# Fitting a minibinder to a 2OG-Fe(II) oxygenase

The target is a 2OG-Fe(II) oxygenase, or possibly one domain of it. Its binding site is a broad face of beta strands, rich in aliphatic and aromatic side chains and dotted with arginines and lysines.

Target sequence: MFNWEPGRQGTGYEKLKIWNRWRYFSQFKWDIYLLRYPTGSGIPKHRDPVPKHRHYRLNIYLRNAKAGGVPEHDGAIISNRFFTLFRPDIHEHSVSTVTVGTRYVLSIGLSKLVVE

The starting minibinder, 94 residues long: QLSPKARKRFDLLKKVIKSAMPLMKVVPEADDDGDFDIDNESYSAFEDAVEDVNDFLDEADDEDDDDDFDSLFDLDDEEREDIIEALQKFLKKQ

The predicted pose of the binder on its target:
């Protein structure tokens, strides 16, 4: 059953899992989500550490909210008005409250196992 | 099994994912070397796919004010499962 689920922060944004490849012995682990930010939703500043992994995320802005819903990152590998590629495990990031409309993002995550 | 509009949206999402995954695979290596070095052909394919999505959304807004991504994800349960399953089959081949 593929349904919209609340985001982890409980701030009103929602996610739809498209694909997840989290094989125990794999060097690389993938996740792909569609994200939906209805009016009134956002995400406060945070990080998403993944134990024993470097975590990379490509957020592709499919549809911007009419007002609010502005993403911010304290660092990025590539960032422009159409997408951002960054390290959510080490860089704080946020989405301001959507005040008009709905924001949609295609989010592709890759976690690389780090040998310690 | 998909309506024409739903199939178009699915094809655009698939194209974006298909071009984005090879790009994502090389990011950790480029990050470790200190310089981000993306193969120009892969990056161009990804930018083209994102442009196609943006063009489709612009066209849909002009033709129908109610046309947005909610219609893709507010399909009945059978249609939604068919789209996700087809996308997951494509992803297994990657």
């Amino acid at each position: 059953m593929f349904n919209w689920e609340p985001g982890r922060q409980g701030t009103g944004y929602e996610k739809l899992k498209i694909w997840n490849r989290w094989r125990y012995f794999s060097q690389f682990k993938w996740d792909i989500y569609l994200l939906r930010y209805p009016t009134g939703s956002g995400i406060p500043k945070h990080r998403d550490p993944v134990p024993k992994h470097r975590h990379y995320r490509l957020n592709i802005y499919l549809r911007n909210a009419k007002a609010g819903g502005v993403p911010e990152h304290d660092g990025a590998i590539i960032s422009n008005r159409f997408f951002t590629l960054f390290r959510p495990d080490i860089h704080e990031h946020s989405v301001s409250t959507v005040t008009v409309g709905t924001r949609y993002v295609l989010s592709i995550g890759l976690s690389k196992l780090v040998v310690e | 099994q998909l309506s024409p509009k739903a199939r178009k949206r699915f094809d655009l999402l698939k194209k974006v994912i298909k071009s984005a995954m090879p790009l994502m695979k090389v990011v950790p290596e480029a990050d470790d070397d200190g310089d981000f070095d993306i193969d120009n052909e892969s990056y161009s394919a990804f930018e083209d796919a994102v442009e196609d999505v943006n063009d489709f959304l612009d066209e849909a807004d002009d033709e129908d004010d109610d046309d947005d991504f909610d219609s893709l994800f507010d399909l009945d349960d059978e249609e939604r499962e068919d789209i996700i399953e087809a996308l997951q089959k494509f992803l297994k081949k990657q």

The binder meets this face with three helices and the loops between them. Each mutant is built on the working design, the best so far, and compared with it. All structures and outcomes here are computed predictions about the interface, not measurements. Residues belong to the binder unless identified as the target's.

## 1. What do Asp35 to Gly and Lys92 to Asp do?

The mutant is predicted to bind better and becomes the working design. In helix 3, Lys92 has no lasting partner, whereas Asp92 hydrogen-bonds to target Trp19, whose indole NH suits a carboxylate. Loop position 35 has no stable contact either way. The new bond plausibly helps, though the two mutations cannot be separated.

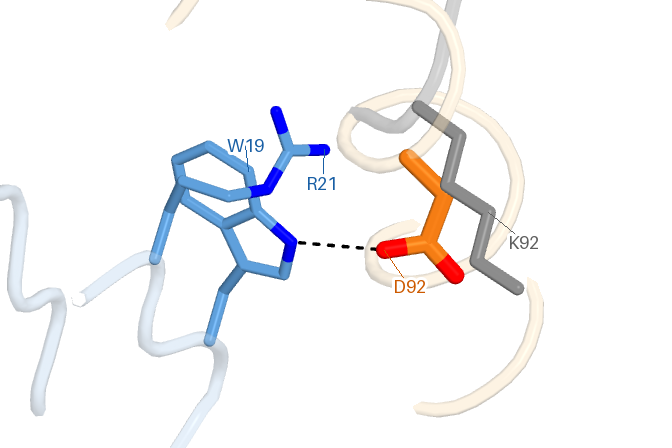
Lys92 to Asp beside target Trp19 and Arg21, with the old side chain gray, the new one orange and target residues blue. Each close-up shows one of several predicted models, with close polar atoms joined by dashes; the discussion ignores those that don't recur across predictions.

## 2. What about Val53 to Pro, Asp66 to Ala and Leu87 to Gln?

This combination ranks far lower and is dropped. The model cannot place it reliably, so only the old contacts offer clues. Loop residue Asp66 forms a salt bridge with target Lys66, which alanine cannot do, and Leu87 in helix 3 rests against the nonpolar target Ile18. Val53 only grazes target Leu62, but proline could distort helix 2.

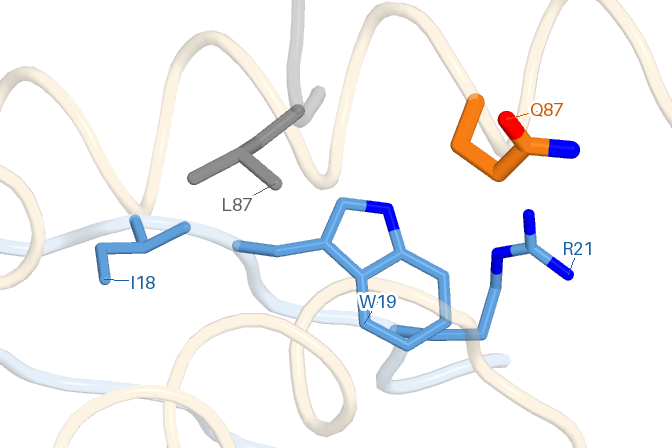
Leu87 to Gln, laid onto the working design's pose, with target Ile18, Trp19 and Arg21.

## 3. How do Glu29 to Arg and Phe73 to Arg fare?

They are predicted to diminish binding sharply, and neither is kept. Glu29 in helix 1 lies against target Arg54, while Arg29 finds no regular partner, perhaps because like charges repel. In the loop, Phe73 covers target Leu34, but Arg73 merely brushes target Arg36, Thr102 and Tyr104, trading hydrophobic contact for positive charge beside another arginine.

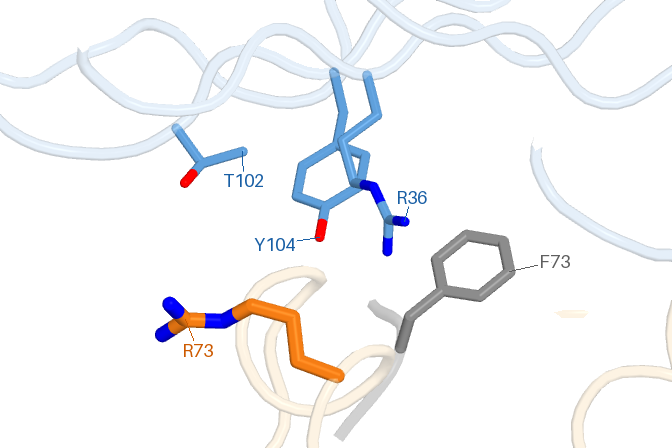
Phe73 to Arg near target Arg36, Thr102 and Tyr104, with the old binder laid onto the new pose.

## 4. What follows from Asp66 to Ala and Gln88 to Ile?

Predicted binding is much worse, so the working design stands. Ala66 gives up the salt bridge to target Lys66 and just reaches target Arg63. In helix 3, Gln88 hydrogen-bonds to the backbone of target Ile18; isoleucine keeps the contact with target Phe2 but has no amide for that bond. Either polar loss could matter.

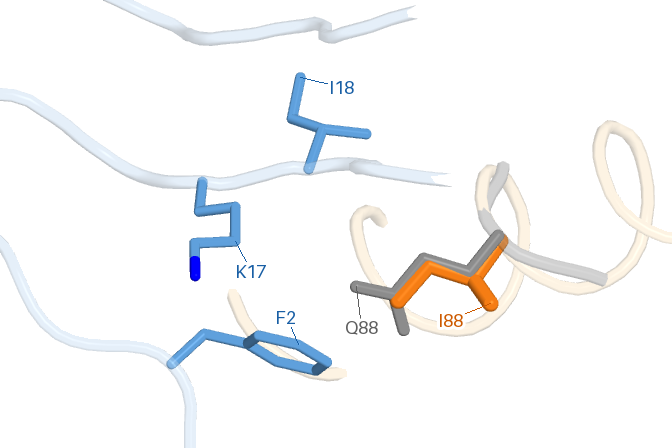
Gln88 to Ile with target Phe2, Lys17 and Ile18.

## 5. Where do Ile17 to Trp, Asn54 to Ser and Phe69 to Leu lead?

By the model, this mutant is far less likely to bind, and it is set aside without a trustworthy structure. Ile17 in helix 1 normally meets target Ile32, Asn54 in helix 2 meets target Phe82, and loop residue Phe69 nestles among target Leu34, Leu62 and Tyr104. Tryptophan may crowd its spot, while the smaller replacements may leave gaps.

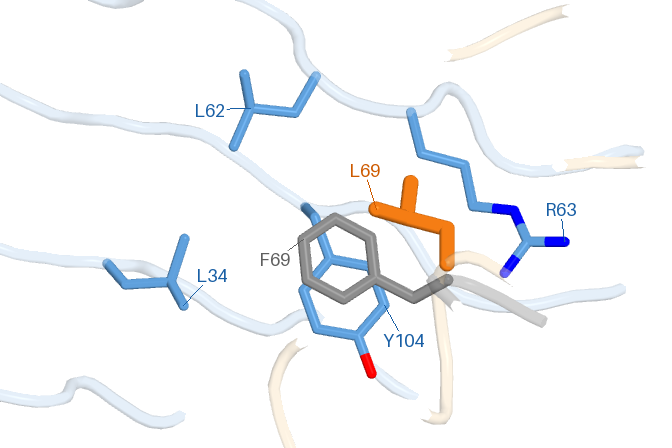
Phe69 to Leu with target Leu34, Leu62, Arg63 and Tyr104.

## 6. What comes of Val53 to Phe, Ile84 to Pro and Gln88 to Asn?

The ranking is about unchanged, and the working design stays. Phe53 sits more fully against target Leu62 than valine does. In helix 3, Pro84 meets target Trp19, where Ile84 meets target Phe2 and Ile18. Asn88 exchanges the bond to the target's Ile18 backbone for hydrogen bonds to target Trp19 and Arg21. Gains and losses seem to cancel.

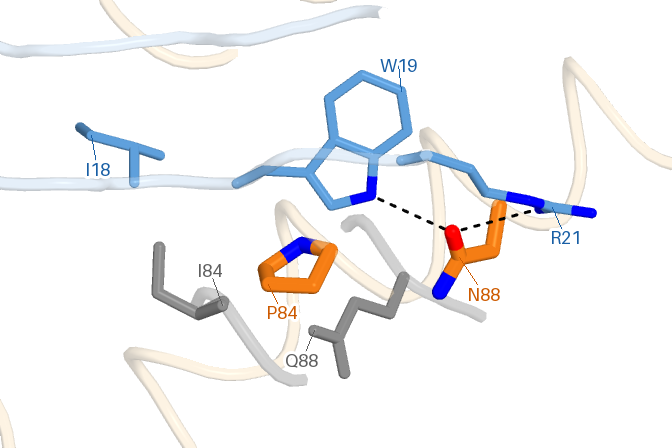
Gln88 to Asn and Ile84 to Pro near target Ile18, Trp19 and Arg21, with the old binder laid onto the new pose.

## 7. What happens with Glu85 to Tyr and Leu91 to Phe?

The pair ranks much lower and is discarded. Position 85 in helix 3 has no consistent contact before or after. Leu91 touches target Trp19 and Ile32, while Phe91 touches target Trp19 and Trp30 and bonds through its backbone to target Arg21. Meanwhile, target Ile18 loses its contact with Ile84 and its bond to Gln88, suggesting that added bulk displaces the helix.

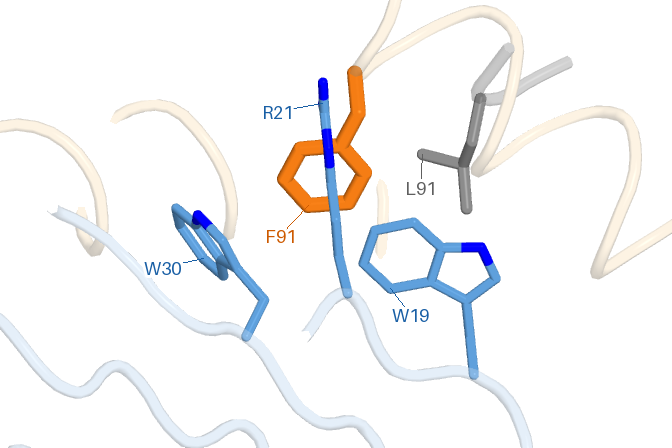
Leu91 to Phe near target Trp19, Arg21 and Trp30, with the old binder laid onto the new pose.

## 8. How about Phe36 to Tyr, Phe69 to Met and Leu72 to Val?

This loop mutant is predicted to bind worse and is not kept. Tyr36 preserves the contact with target Ile77. Met69, however, leaves the patch formed by target Leu34, Leu62 and Tyr104 and only skims target Arg63, and the shorter Val72 lets go of target Leu62. Thinner hydrophobic coverage is a likely cause.

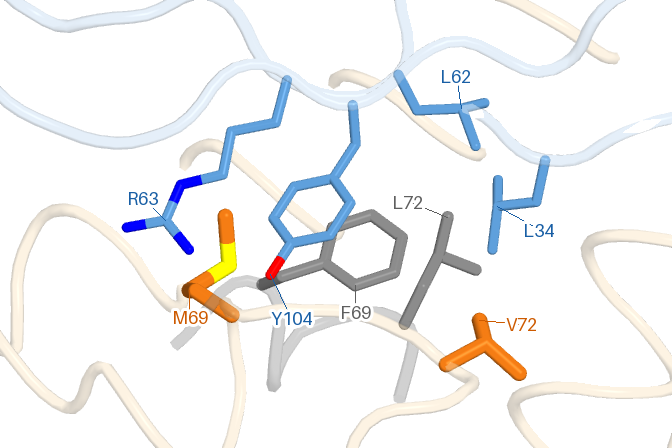
Phe69 to Met and Leu72 to Val with target Leu34, Leu62, Arg63 and Tyr104.

## 9. What is the effect of Ala20 to Asn and Phe36 to Leu?

The ranking falls steeply, and both are dropped. No dependable complex emerges. Ala20 in helix 1 lightly touches target Leu58 and Ile108, an oily setting that may not accept a larger, polar amide. Leucine at 36 also removes the ring that leans on target Ile77.

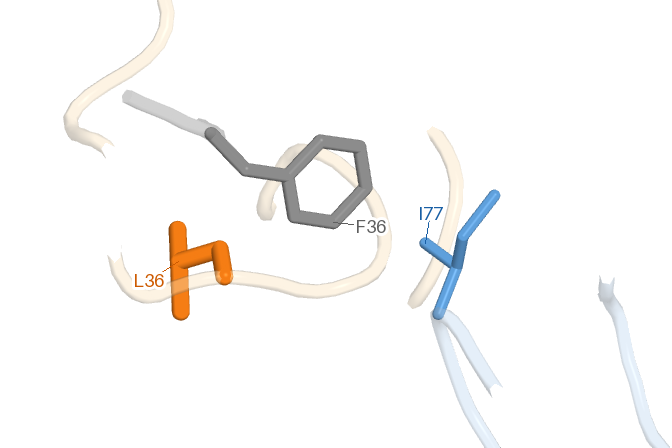
Phe36 to Leu, laid onto the working design's pose, with target Ile77.

## 10. What do Met21 to Phe and Ile84 to Leu change?

The mutant is predicted to bind far worse, with its placement uncertain, and is left behind. Met21 in helix 1 fits against target Trp19 and Trp30, and Ile84 against target Phe2 and Ile18. Both replacements remain hydrophobic, so shape may be the issue: a rigid ring might not fit where flexible methionine does.

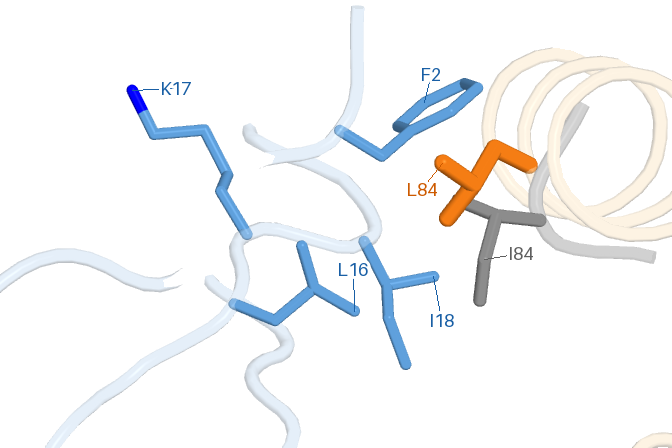
Ile84 to Leu, laid onto the working design's pose, with target Phe2, Leu16, Lys17 and Ile18.

## 11. How do Val16 to Ser, Glu29 to Gln and Gln88 to Glu play out?

They make binding much less likely in the model, which settles on no clear arrangement, and none is kept. Serine puts a hydroxyl where Val16, in helix 1, grazes target Ile60 and Leu106. Gln29 removes a negative charge beside target Arg54. Glu88 lacks glutamine's hydrogen-bond donor, which may cost the bond to the target's Ile18 backbone.

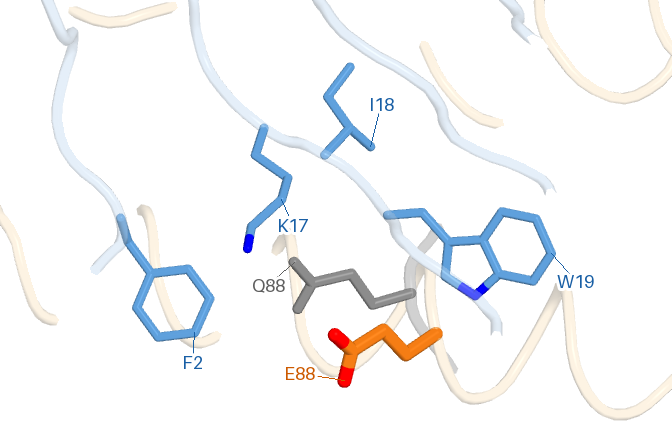
Gln88 to Glu with target Phe2, Lys17, Ile18 and Trp19.

## 12. What about Lys25 to Thr, Pro28 to Ala and Asp31 to Gly?

Together they are predicted to boost binding, and all enter the working design. In helix 1, Thr25 retains contact with target Phe28 but gives up target Trp30 and a backbone hydrogen bond to target Lys112. Ala28 takes over that bond and settles against target Tyr56, which proline only brushes. In the loop, Gly31 forfeits a salt bridge to target Arg87.

Nearby, Val27 gains contact with target Ile77 and Leu85. Removing proline may let the end of the helix seat better, though no mutation is tested alone.

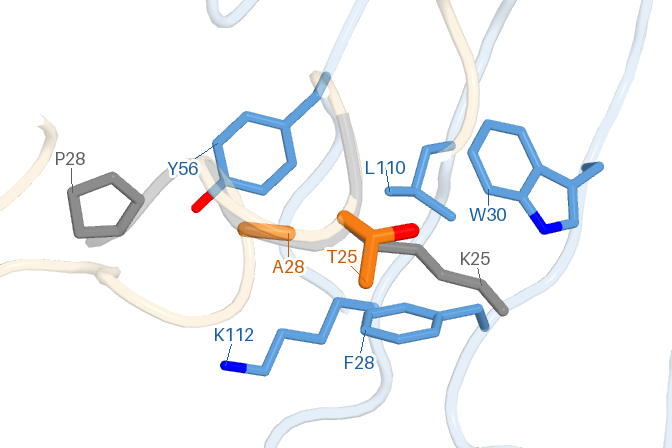
Lys25 to Thr and Pro28 to Ala with target Phe28, Trp30, Tyr56, Leu110 and Lys112.

## 13. What results from Asn54 to Leu, Glu85 to Phe and Gln88 to Tyr?

The mutant ranks lower and is passed over. Leu54 keeps target Phe82 and adds target Leu62. But Phe85 loses the contact Glu85 now makes with target Phe2, and Tyr88 abandons target Phe2 and the Ile18 backbone for target Trp19. The bond from Asp92 to that tryptophan also disappears, possibly because tyrosine intrudes.

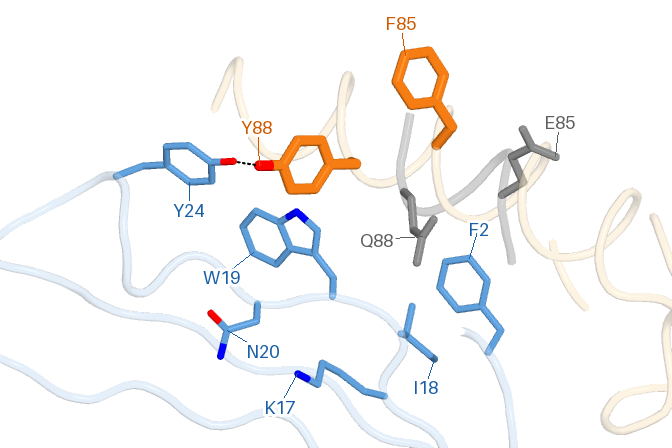
Gln88 to Tyr and Glu85 to Phe with target Phe2, Lys17, Ile18, Trp19, Asn20 and Tyr24.

## 14. Where do Met24 to Tyr and Asp64 to Phe take the design?

Predicted binding drops a long way, and the working design is retained. The model offers no convincing placement. Loop residue Asp64 has no regular partner, but Met24 in helix 1 is surrounded by target residues, including Trp30, Tyr56, Leu58, Leu85, Ile108 and Leu110. A stiff ring with a polar tip probably suits that pocket poorly, although Phe64 may contribute.

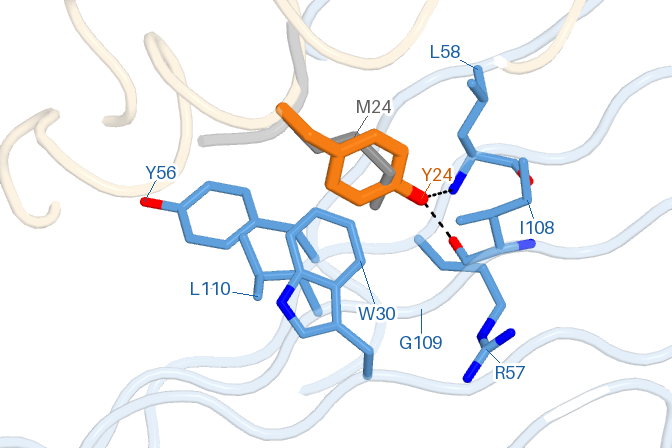
Met24 to Tyr with target Trp30, Tyr56, Leu58, Ile108 and Leu110.

## 15. What do Phe36 to Met and Asp66 to Trp bring?

This mutant is predicted to bind worse, so neither stays. Asp66 by now only grazes target Lys66, whereas Trp66 lies along target Arg63 and bonds to it through the binder's backbone. Met36 loses a light touch on target Ile77. Elsewhere, target Trp19 loses both Met21 and its bond to Asp92, which may outweigh the gains.

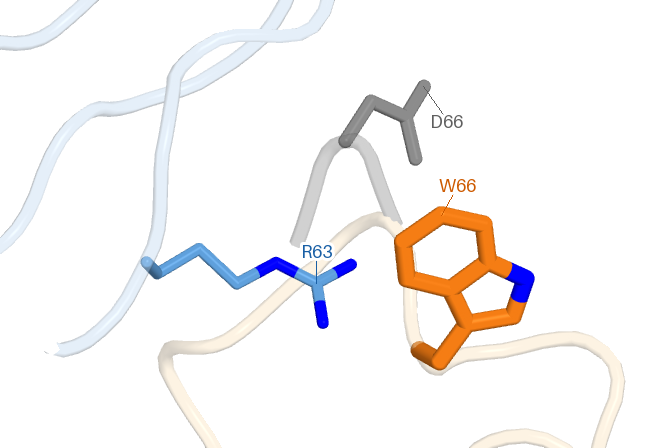
Asp66 to Trp beside target Arg63, with the old binder laid onto the new pose.

## 16. How do Asp32 to Leu and Gly34 to His fare?

The mutant ranks higher and becomes the working design. In this loop, Leu32 trades a salt bridge with target Arg54 for glancing contacts with target Tyr56, Ile77 and Arg87. His34 just reaches target Gly75, Ala76 and Ile77, where glycine has no lasting contact. Asp33 gains target Ile90, while Ala28 loses its bond to target Lys112. The loop may fit more closely, but such light contacts do not fully explain the gain.

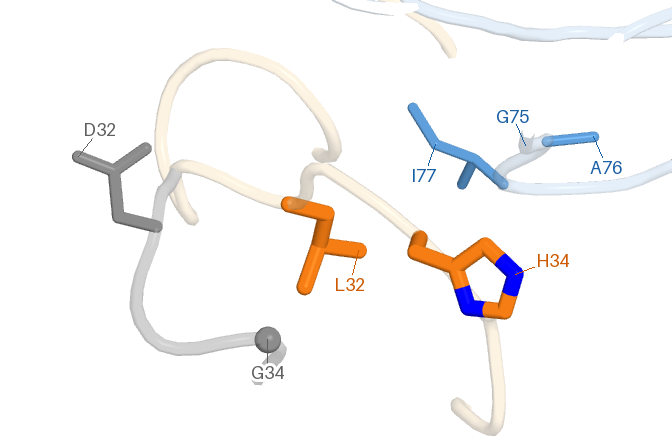
Asp32 to Leu and Gly34 to His near target Gly75, Ala76 and Ile77, with the old binder laid onto the new pose.

## 17. What happens with Glu85 to Asp and Gln88 to Leu?

They are predicted to diminish binding and are dropped. The shorter Asp85 scarcely reaches target Phe2. Leu88 lies against target Phe2 and Ile18, but loses target Trp19 and cannot make glutamine's bond to the target backbone. Hydrophobic contact alone seems an incomplete substitute here.

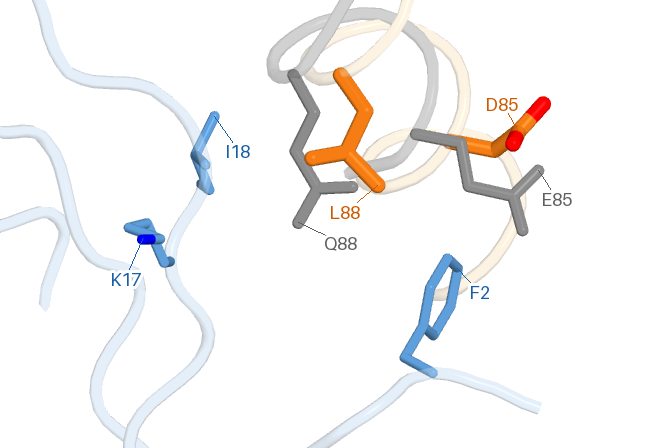
Gln88 to Leu and Glu85 to Asp near target Phe2, Lys17 and Ile18, with the old binder laid onto the new pose.

## 18. What comes of Glu29 to Leu and Val50 to Ser?

By the model, the mutant is less likely to bind, and it is not adopted. Leu29 rests on target Phe28, which Glu29 only skims. In helix 2, Ser50 touches target Phe83 just as valine does. The contacts leave the decline unexplained, though a small polar residue may be a poorer partner for that ring.

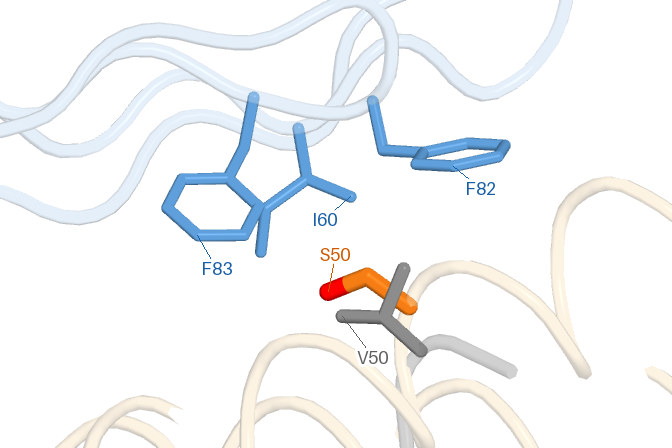
Val50 to Ser with target Ile60, Phe82 and Phe83.

## The final design

The best design overall is mutant 16, which is predicted to bind far better than the start. It carries Lys25 to Thr, Pro28 to Ala, Asp31 to Gly, Asp32 to Leu, Gly34 to His, Asp35 to Gly and Lys92 to Asp, and its interface is modelled with confidence.

Final sequence: QLSPKARKRFDLLKKVIKSAMPLMTVVAEAGLDHGFDIDNESYSAFEDAVEDVNDFLDEADDEDDDDDFDSLFDLDDEEREDIIEALQKFLDKQ

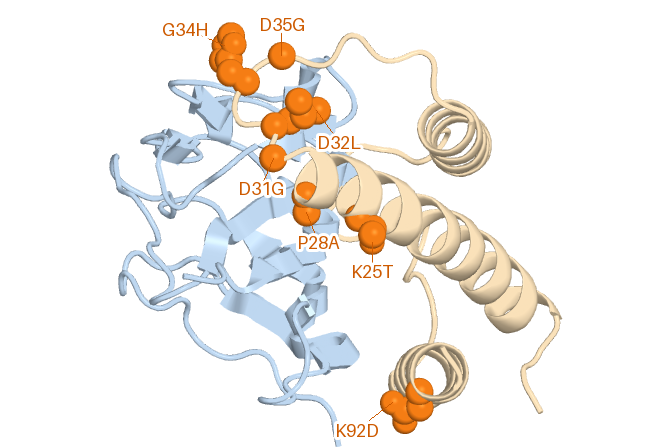
The whole final complex, with the target pale blue, the binder pale orange and side chains that differ from the start as orange spheres.

## What this target wants from a binder

Because every mutant combines mutations, preferences at single positions are inferences. The predictions favor a broad hydrophobic surface of well-matched shapes. In helix 1, flexible Met24 fills the pocket around target Trp30, Tyr56 and Leu58, supported by Ile17, Met21 and Val27. Phe36, Tyr43, Phe46 and Val50 cover the region around target Ile77, Ile78 and Phe83, while Phe69, Leu72 and Phe73 cover target Tyr104, Leu62 and Leu34.

Along helix 3, they favor nonpolar Leu87 and Leu91 alongside hydrogen-bonding side chains: Asp92 for target Trp19, and Gln88 for the target's Ile18 backbone. Asparagine at 88, bonding to other partners, is tolerated in one combination. Around the end of helix 1, they favor small residues at 25 and 28 and a less acidic loop, where Asp33 pairs with target Arg87 and Gly35 bonds backbone to backbone with target Ala76.

The predictions argue against larger aromatics at 17, 21, 24 and 91, polar replacements at 16, 20, 50 and 87, and arginine near the target's own arginines. They also disfavor giving up the rings at 36, 69 and 73 or the amide at 88.